The target is the Mur ligase N-terminal catalytic domain-containing protein from a Chloroflexota bacterium.

Target sequence: MRLDELARGAGAVLEGDPEVEITGIAYDSRRVSPGDLFVAVHGLHVDGHHYVGDAVAKGAAAIALERRVEVPKGVAVLRMPSTRIGLAELSAEFYGPVR

Starting nanobody, numbered sequentially like the target: EVQLAESGGGLVEPGGSLRLSCAASGRIFLIVLMGWGRQAPGKQRELVATIDLVGDAKYVDSVKGRFTISRDNAKNTVYLQMNSLKPEDTAVYYCNALARLLSGPTDDSWGQGTQVTVSS

Co-folded model of the target and the binder:
Amino acid sequence: MRLDELARGAGAVLEGDPEVEITGIAYDSRRVSPGDLFVAVHGLHVDGHHYVGDAVAKGAAAIALERRVEVPKGVAVLRMPSTRIGLAELSAEFYGPVR
Amino acid sequence: EVQLAESGGGLVEPGGSLRLSCAASGRIFLIVLMGWGRQAPGKQRELVATIDLVGDAKYVDSVKGRFTISRDNAKNTVYLQMNSLKPEDTAVYYCNALARLLSGPTDDSWGQGTQVTVSS
Repeated sequence: MRLDELARGAGAVLEGDPEVEITGIAYDSRRVSPGDLFVAVHGLHVDGHHYVGDAVAKGAAAIALERRVEVPKGVAVLRMPSTRIGLAELSAEFYGPVR
Repeated sequence: EVQLAESGGGLVEPGGSLRLSCAASGRIFLIVLMGWGRQAPGKQRELVATIDLVGDAKYVDSVKGRFTISRDNAKNTVYLQMNSLKPEDTAVYYCNALARLLSGPTDDSWGQGTQVTVSS
């Protein structure tokens, strides 16, 4: 799914290449696969915003954030007020009935 | 708008087991995460286990290896199998669901809780 379609469906602000292809959604940096959108949420142990670099190193094609953190150069970003709510919105768009 | 109904709590001896269940209902399009939190007397509620829509489970260190979370997507139900229970596991256990509704806002809800008591 194209990043711009995913951003529009979730009401997120897109920064970067709108044509990035997203092949999965991850919110745990340790489980990122190439092509994933990494959604930085507060997990059971850690704040995912501290692991953006790790997610990109594992092949994240784009990053979703609720606050400003350092992002590797050239990586597309989705910005939203709440990444926990955004995870639900993005997952519904990606995994739900597609058009 | 999501209603969560917990069951399975009770009194158990140390080393014993309990299985908690939580059924989610409402006008649900998709449940992204389900989980269990617990609140011991005098403490803040803490999440202890979560499971996502593809079955990926996560646990806090204090329950890892003893608790198993699972979900049945057809029933919108989450389970927590609690083995090797210890007195420090005594708490009210709350179900949590992060859900996209058919209409209306994304819902991040907690149930009313079920008491688990582990006593010697």

All structures and outcomes here are computed predictions, untested by experiment.

## Trial 1

With Val32 to Ala in CDR1 and Thr106 to Val in CDR3, the binder is predicted to perform far better than the starting design. Ala32 keeps contact with target Ala88 but withdraws from Leu87 and Ser91. Val106 gives up a hydrogen bond to target Glu89 and lies against Ile85, Ala88 and Glu89, a partly nonpolar helical surface that plausibly suits it.

CDR2 contacts also shift: Thr50 gains hydrogen bonds to target Tyr27, Asp52 loses its hydrogen bond there, and Lys58 loses its salt bridge with target Asp28. Both substitutions carry forward, their contributions unresolved.

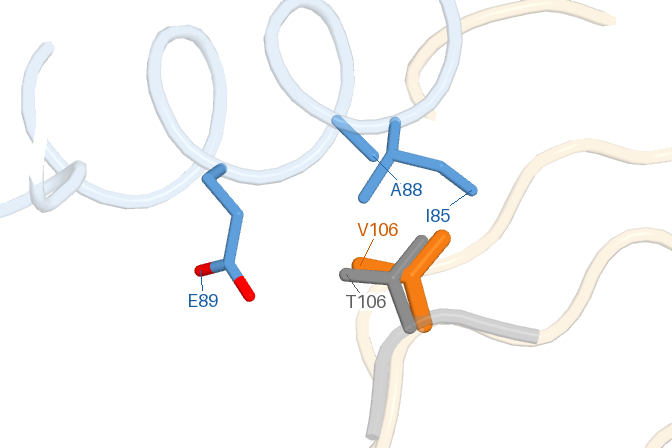
Thr106 to Val beside target Ile85, Ala88 and Glu89, with the old side chain gray, the new one orange and target residues blue. Dashes in these pictures mark polar contacts in a single prediction; the description keeps to bonds found in a majority of the models.

## Trial 2

Once Asp56 to Ser and Lys58 to Met are made in CDR2, the predicted interaction is strengthened relative to the best design so far. Ser56 retains the backbone hydrogen bond to target Tyr27 and no longer touches Arg31. Met58 meets target Tyr27, Asp28 and Leu44, as lysine did. Neither outgoing residue still formed a salt bridge, so removing their charges may make this patch easier to bury. Both substitutions are kept.

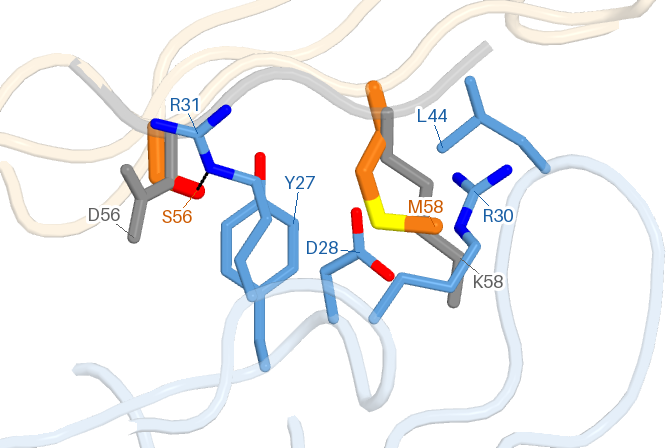
Lys58 to Met and Asp56 to Ser near target Tyr27, Asp28, Arg31 and Leu44.

## Trial 3

For the variant with Phe29 to Tyr in CDR1 and Val54 to Pro in CDR2, we'd expect stronger binding than for the best design so far. Tyr29 adds target Pro97 to the existing contacts with Ala92 and Gly96. Pro54 rests against target Tyr95, as valine did, and may stiffen its loop in a useful shape. Both carry forward.

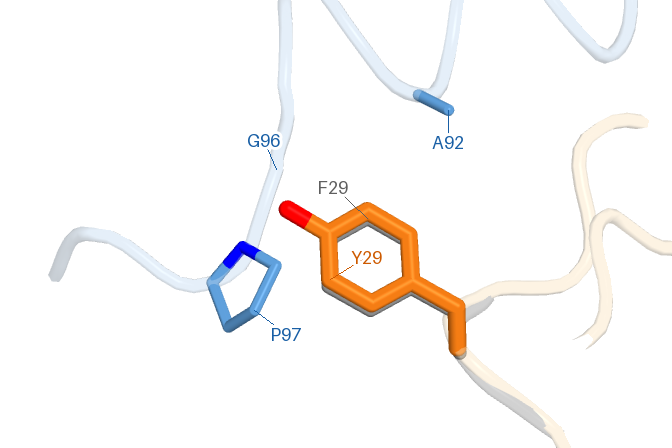
Phe29 to Tyr with target Ala92, Gly96 and Pro97.

## Trial 4

Tyr29 to Phe in CDR1, with Pro105 to Ser in CDR3, has essentially no predicted effect. Phe29 covers the same target residues as tyrosine, suggesting that the hydroxyl is dispensable. Neither residue at binder position 105 makes steady contact, and the salt bridge from binder Arg100 to target Glu89 disappears without evident cost. Neither substitution is kept.

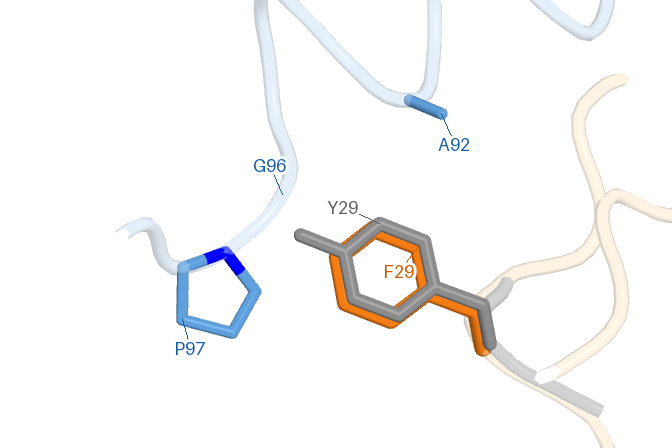
Tyr29 to Phe beside target Ala92, Gly96 and Pro97.

## Trial 5

The variant with Thr50 to Arg and Ser56 to Ala, both in CDR2, is predicted to perform far worse than the best design so far. Arg50 reaches target Leu44 and the His42 backbone, but loses threonine's side-chain hydrogen bond to Tyr27 and brings positive charge near target Arg84. These drawbacks probably outweigh the gains, which include a backbone hydrogen bond from binder Ala57 to target Arg31. Ala56 preserves serine's backbone bond. The pair is dropped.

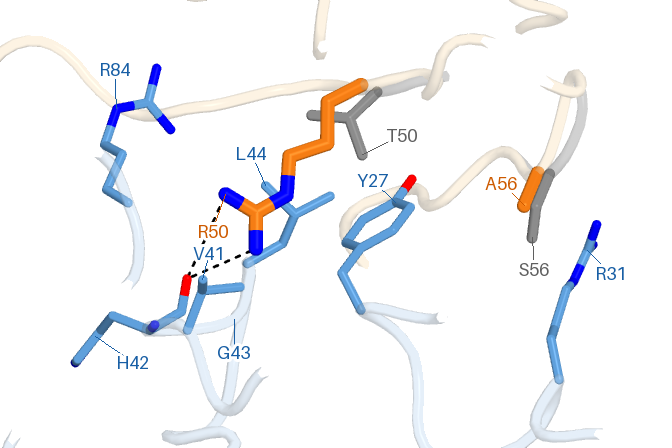
Thr50 to Arg and Ser56 to Ala among target Tyr27, Arg31, His42, Leu44 and Arg84.

## Trial 6

After Leu30 to His in CDR1 and Leu53 to Gln in CDR2, the modelled interaction is preserved at about the level of the best design so far. His30 keeps leucine's contacts with target Ser91, Ala92 and Tyr95 and adds hydrogen bonds to Ser91 and the Gly96 backbone. Gln53 still touches target Tyr95, and binder Arg100 gains a salt bridge with target Glu93. The new polar contacts may only repay the cost of shedding water. Neither substitution is adopted.

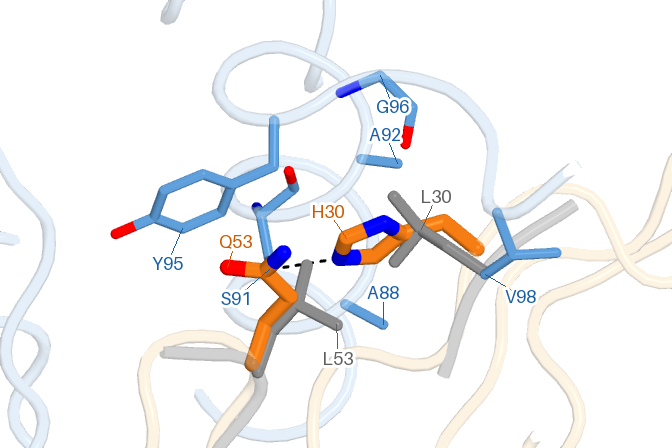
Leu30 to His and Leu53 to Gln near target Ser91, Ala92, Tyr95 and Gly96.

## Trial 7

With Tyr29 to His in CDR1 and Asp52 to Gly in CDR2, expected binding is far weaker than for the best design so far. His29 stays by target Ala92 and Pro97 and hydrogen-bonds to the Gly96 backbone. Gly52 replaces side-chain contact with target Tyr27 by a backbone hydrogen bond. Meanwhile, binder Thr50 loses its hydrogen bonds to Tyr27, and binder Leu30 leaves target Tyr95, perhaps because glycine loosens CDR2. Both substitutions are discarded.

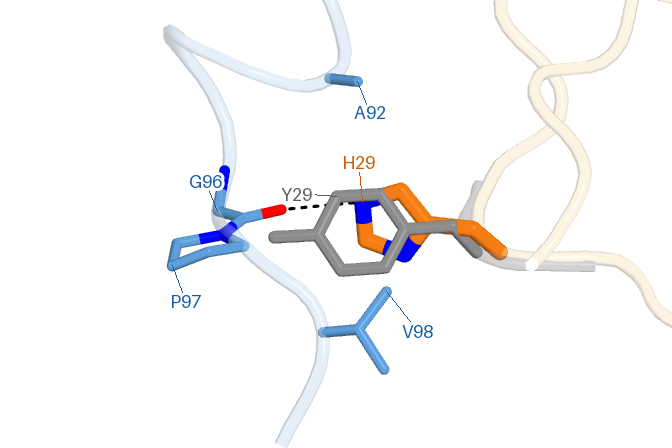
Tyr29 to His with target Ala92, Gly96, Pro97 and Val98.

## Trial 8

Combining Tyr29 to Phe in CDR1 with Ser56 to Tyr in CDR2 is predicted to be unfavorable. Phe29 keeps its contacts and also reaches target Arg99. Tyr56 leans against target Arg31, while binder Thr50 loses its backbone hydrogen bond to target Tyr27. Since Phe29 is tolerated in trial 4, the added bulk at position 56 is the likelier cause. The pair is set aside.

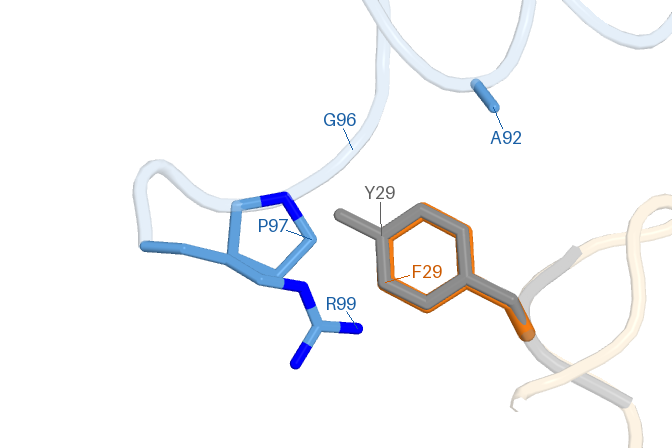
Tyr29 to Phe beside target Ala92, Gly96, Pro97 and Arg99.

## Trial 9

The variant with Ala32 to Val in CDR1 and Pro54 to Tyr in CDR2 is computed to perform far worse than the best design so far. Val32 regains target Leu87 and Ser91, and Tyr54 maintains contact with target Tyr95. However, binder Thr50 loses its hydrogen bonds to target Tyr27, and binder Leu30 separates from Tyr95. Those Thr50 bonds appeared alongside Ala32 in trial 1, so valine may hold the binder slightly out of place, although losing proline could also contribute. Neither is kept.

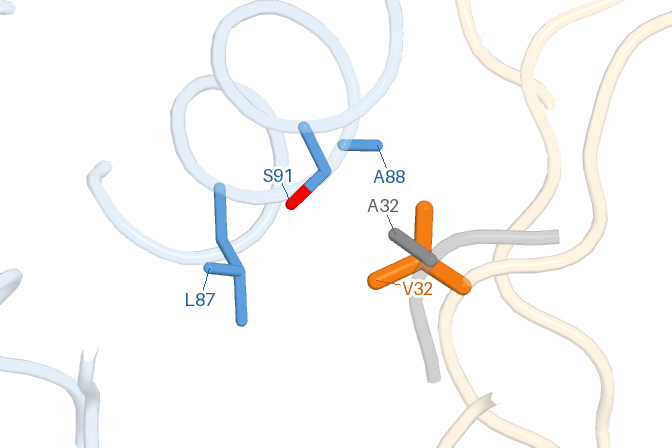
Ala32 to Val against target Leu87, Ala88 and Ser91.

## Trial 10

Once Ser56 to Asn in CDR2 and Leu98 to Tyr in CDR3 are made, the predicted interaction is severely undermined. Tyr98 hydrogen-bonds to target Arg84 but gives up leucine's nonpolar contacts with Leu87 and Ala88, and binder Asp108 loses its salt bridge with Arg84. The ring appears to fit this site poorly. Asn56 keeps the backbone bond to target Tyr27 and touches Arg31. The best design so far is unchanged.

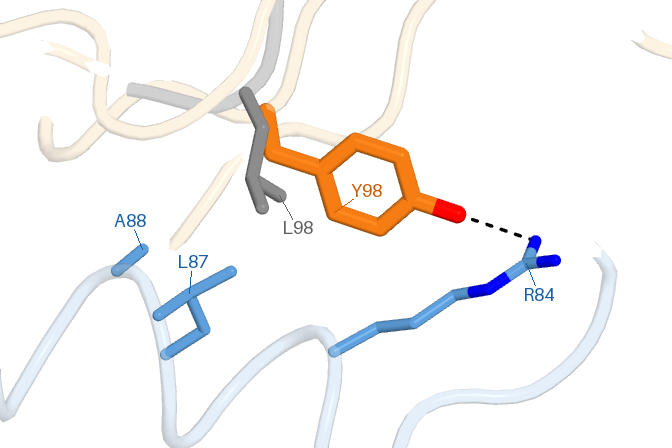
Leu98 to Tyr near target Arg84, Leu87 and Ala88.

## Trial 11

For Tyr29 to Glu in CDR1 together with Asp108 to Pro in CDR3, we'd expect far weaker binding than for the best design so far. The complex cannot be modelled reliably, so the new contacts are unknown. The substitutions remove an aromatic ring from target Ala92, Gly96 and Pro97 and a salt-bridge partner from target Arg84, and either loss could matter. Both are dropped.

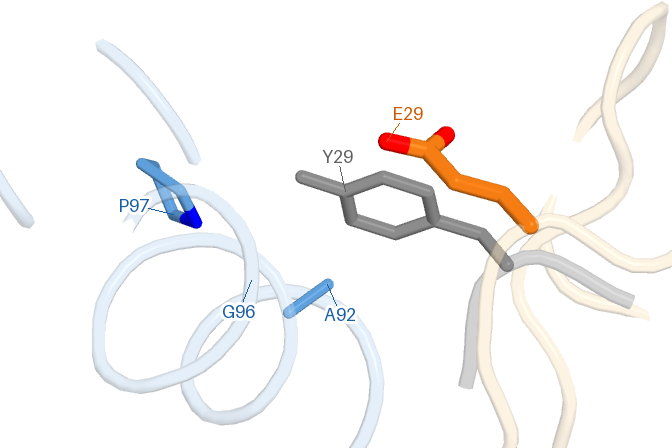
Tyr29 to Glu with target Ala92, Gly96 and Pro97.

## Trial 12

Pro54 to Leu with Ser56 to Met, both in CDR2, is strongly unfavorable in the prediction. Leu54 still meets target Tyr95 and Met56 reaches target Arg31, but binder Thr50 loses its backbone hydrogen bond to target Tyr27. This echoes trial 8 and suggests that a large residue at position 56, perhaps compounded by the missing proline, disturbs the loop. Neither carries forward.

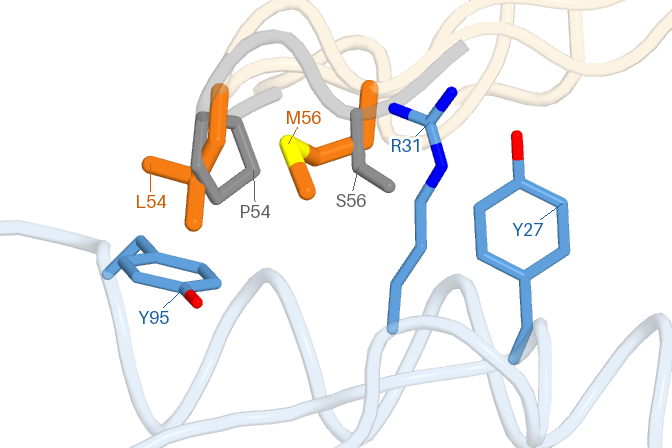
Ser56 to Met and Pro54 to Leu near target Tyr27, Arg31 and Tyr95.

## Trial 13

With Leu30 to Gln in CDR1 and Ile51 to Glu in CDR2, the binder is predicted to perform far worse than the best design so far. Gln30 loses leucine's seat against target Ser91 and Tyr95 and only grazes Ala92 and the following loop. Ile51 made marginal contact with target Tyr27, and Glu51 has no steady partner. This position usually faces a nanobody's core, where a charge could disturb the fold. The pair is discarded.

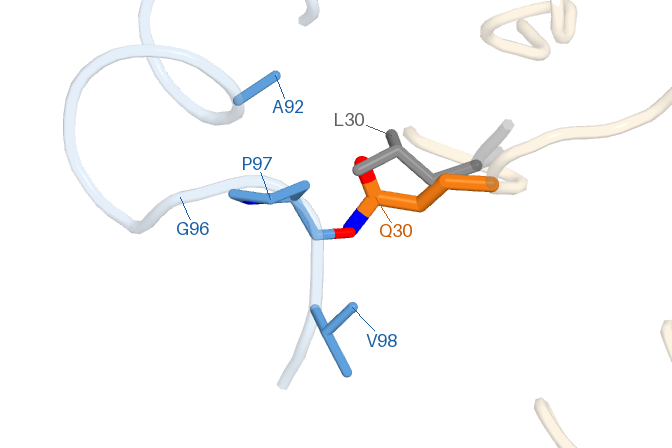
Leu30 to Gln near target Ala92, Gly96, Pro97 and Val98, with the old binder overlaid on the new pose.

## Trial 14

After Thr50 to Trp and Met58 to Val in CDR2, the modelled interaction is weakened relative to the best design so far. Trp50 spreads across target Tyr27, Gly43 and Leu44 but, like arginine earlier, lacks threonine's side-chain hydrogen bond to Tyr27. Val58 touches target Tyr27, Asp28 and Leu44, while framework Val60 loses Leu44. The extra bulk seems a poor exchange for that hydrogen bond, and neither substitution is kept.

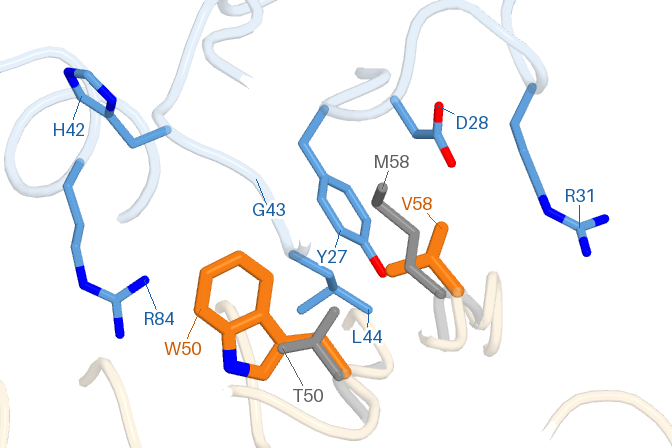
Thr50 to Trp and Met58 to Val among target Tyr27, Asp28, Gly43 and Leu44.

## Trial 15

For the variant with Leu30 to Tyr in CDR1 and Asp52 to Asn in CDR2, expected binding is far weaker than for the best design so far. Tyr30 retains target Ser91, Ala92 and Tyr95 and adds Gly96, while Asn52 stays against target Tyr27. The contacts do not explain the decline. Both substitutions are dropped.

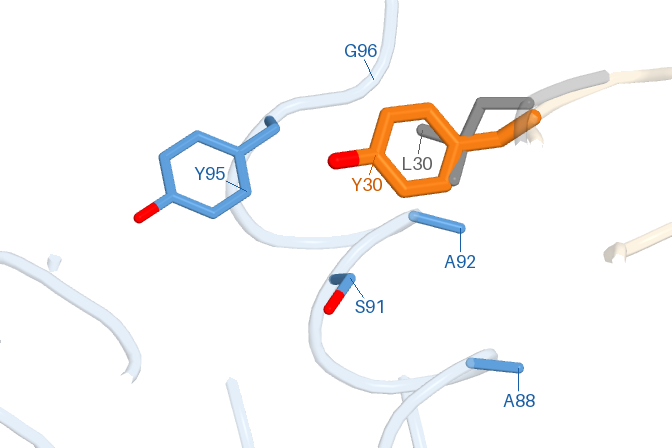
Leu30 to Tyr beside target Ser91, Ala92, Tyr95 and Gly96.

## Trial 16

Ala32 to His in CDR1, with Leu53 to Asn in CDR2, is predicted to be highly unfavorable. No dependable binding arrangement emerges. Histidine may be too large for the space alanine occupies against target Ala88, consistent with the valine variants. Asn53 also removes a nonpolar partner of target Tyr95, although glutamine is tolerated there in trial 6. The pair is set aside.

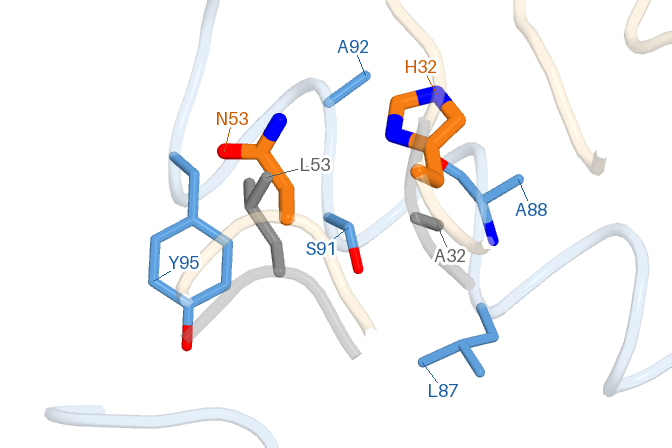
Ala32 to His and Leu53 to Asn with target Leu87, Ala88, Ser91 and Tyr95.

## Trial 17

The variant with Ala57 to Pro in CDR2 and Arg100 to Lys in CDR3 is predicted to perform on par with the best design so far. Lys100 preserves the salt bridge with target Glu89 and the contact with Ala92, so either cation appears to serve. Pro57 turns a glancing contact with target Arg31 into a closer one with a backbone hydrogen bond, without net benefit. Neither is adopted.

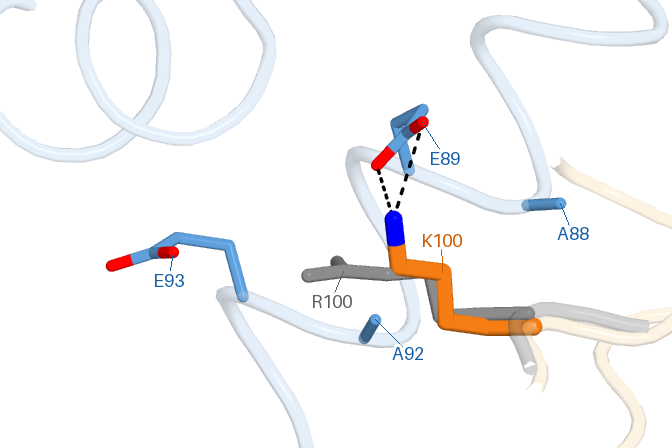
Arg100 to Lys near target Ala88, Glu89, Ala92 and Glu93.

## Trial 18

Once Tyr29 to Phe in CDR1 and Arg100 to Lys in CDR3 are made, the predicted interaction is preserved as in the best design so far. Phe29 still covers target Ala92, Gly96 and Pro97, and Lys100 pairs with target Glu89. Both conservative substitutions appear to reproduce the existing chemistry, and neither is kept.

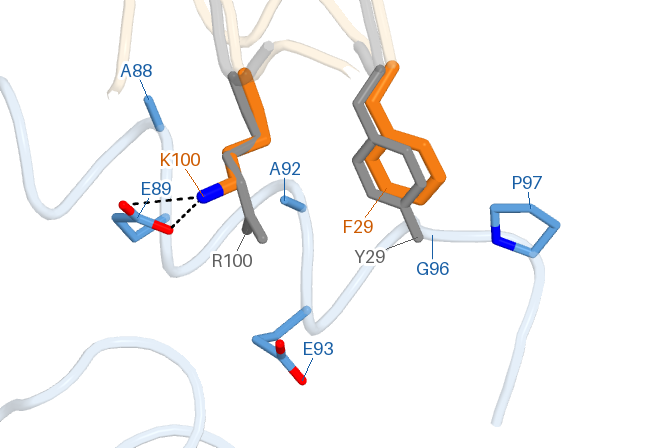
Tyr29 to Phe and Arg100 to Lys beside target Glu89, Ala92, Gly96 and Pro97.

## Final design

The best design overall comes from trial 3 and carries Tyr29, Ala32, Pro54, Ser56, Met58 and Val106. It is predicted to perform far better than the starting design, with a confidently modelled interface.

Final sequence: EVQLAESGGGLVEPGGSLRLSCAASGRIYLIALMGWGRQAPGKQRELVATIDLPGSAMYVDSVKGRFTISRDNAKNTVYLQMNSLKPEDTAVYYCNALARLLSGPVDDSWGQGTQVTVSS

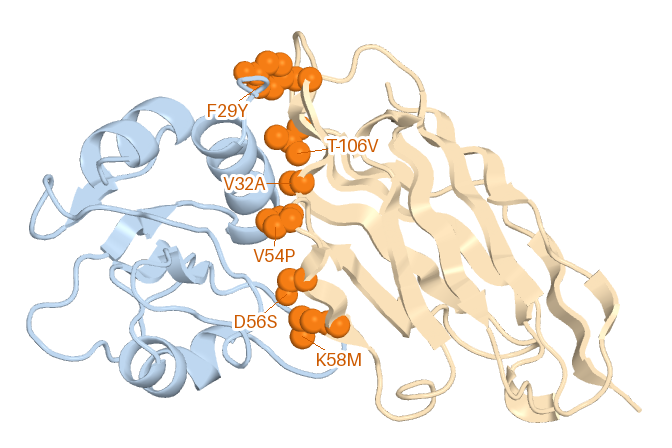
The whole final complex, with the target pale blue, the binder pale orange and side chains that differ from the start as orange spheres.

## What the predictions favor

Because substitutions come in pairs, preferences at single positions are inferences. Along the target's helical surface from Arg84 to Tyr95, the predictions favor compact nonpolar binder residues: Ala32 against Ala88, Leu98 against Leu87 and Ala88, and Val106 beside Ile85. Binder Asn96 and Asp108 provide polar partners for target Arg84. Tyr or Phe at binder position 29 suits the target's Ala92, Gly96 and Pro97 patch, Leu or His works at 30, and Arg or Lys at 100 can pair with target Glu89.

Around target Tyr27, the predictions favor Thr50 with its hydrogen bonds intact, Asp52, a small Ser56 and an uncharged Met58. Binder Pro54 and Leu53 meet target Tyr95, while framework Leu47 and Val60 cover target Leu44.

The predictions disfavor designs with larger side chains at binder positions 32, 50, 56 or 98, a charge at 51, or replacements for Pro54 or Asp108. Additional contacts are no assurance of improvement, especially when they cost the hydrogen bonds to target Tyr27 or the salt bridge with target Arg84.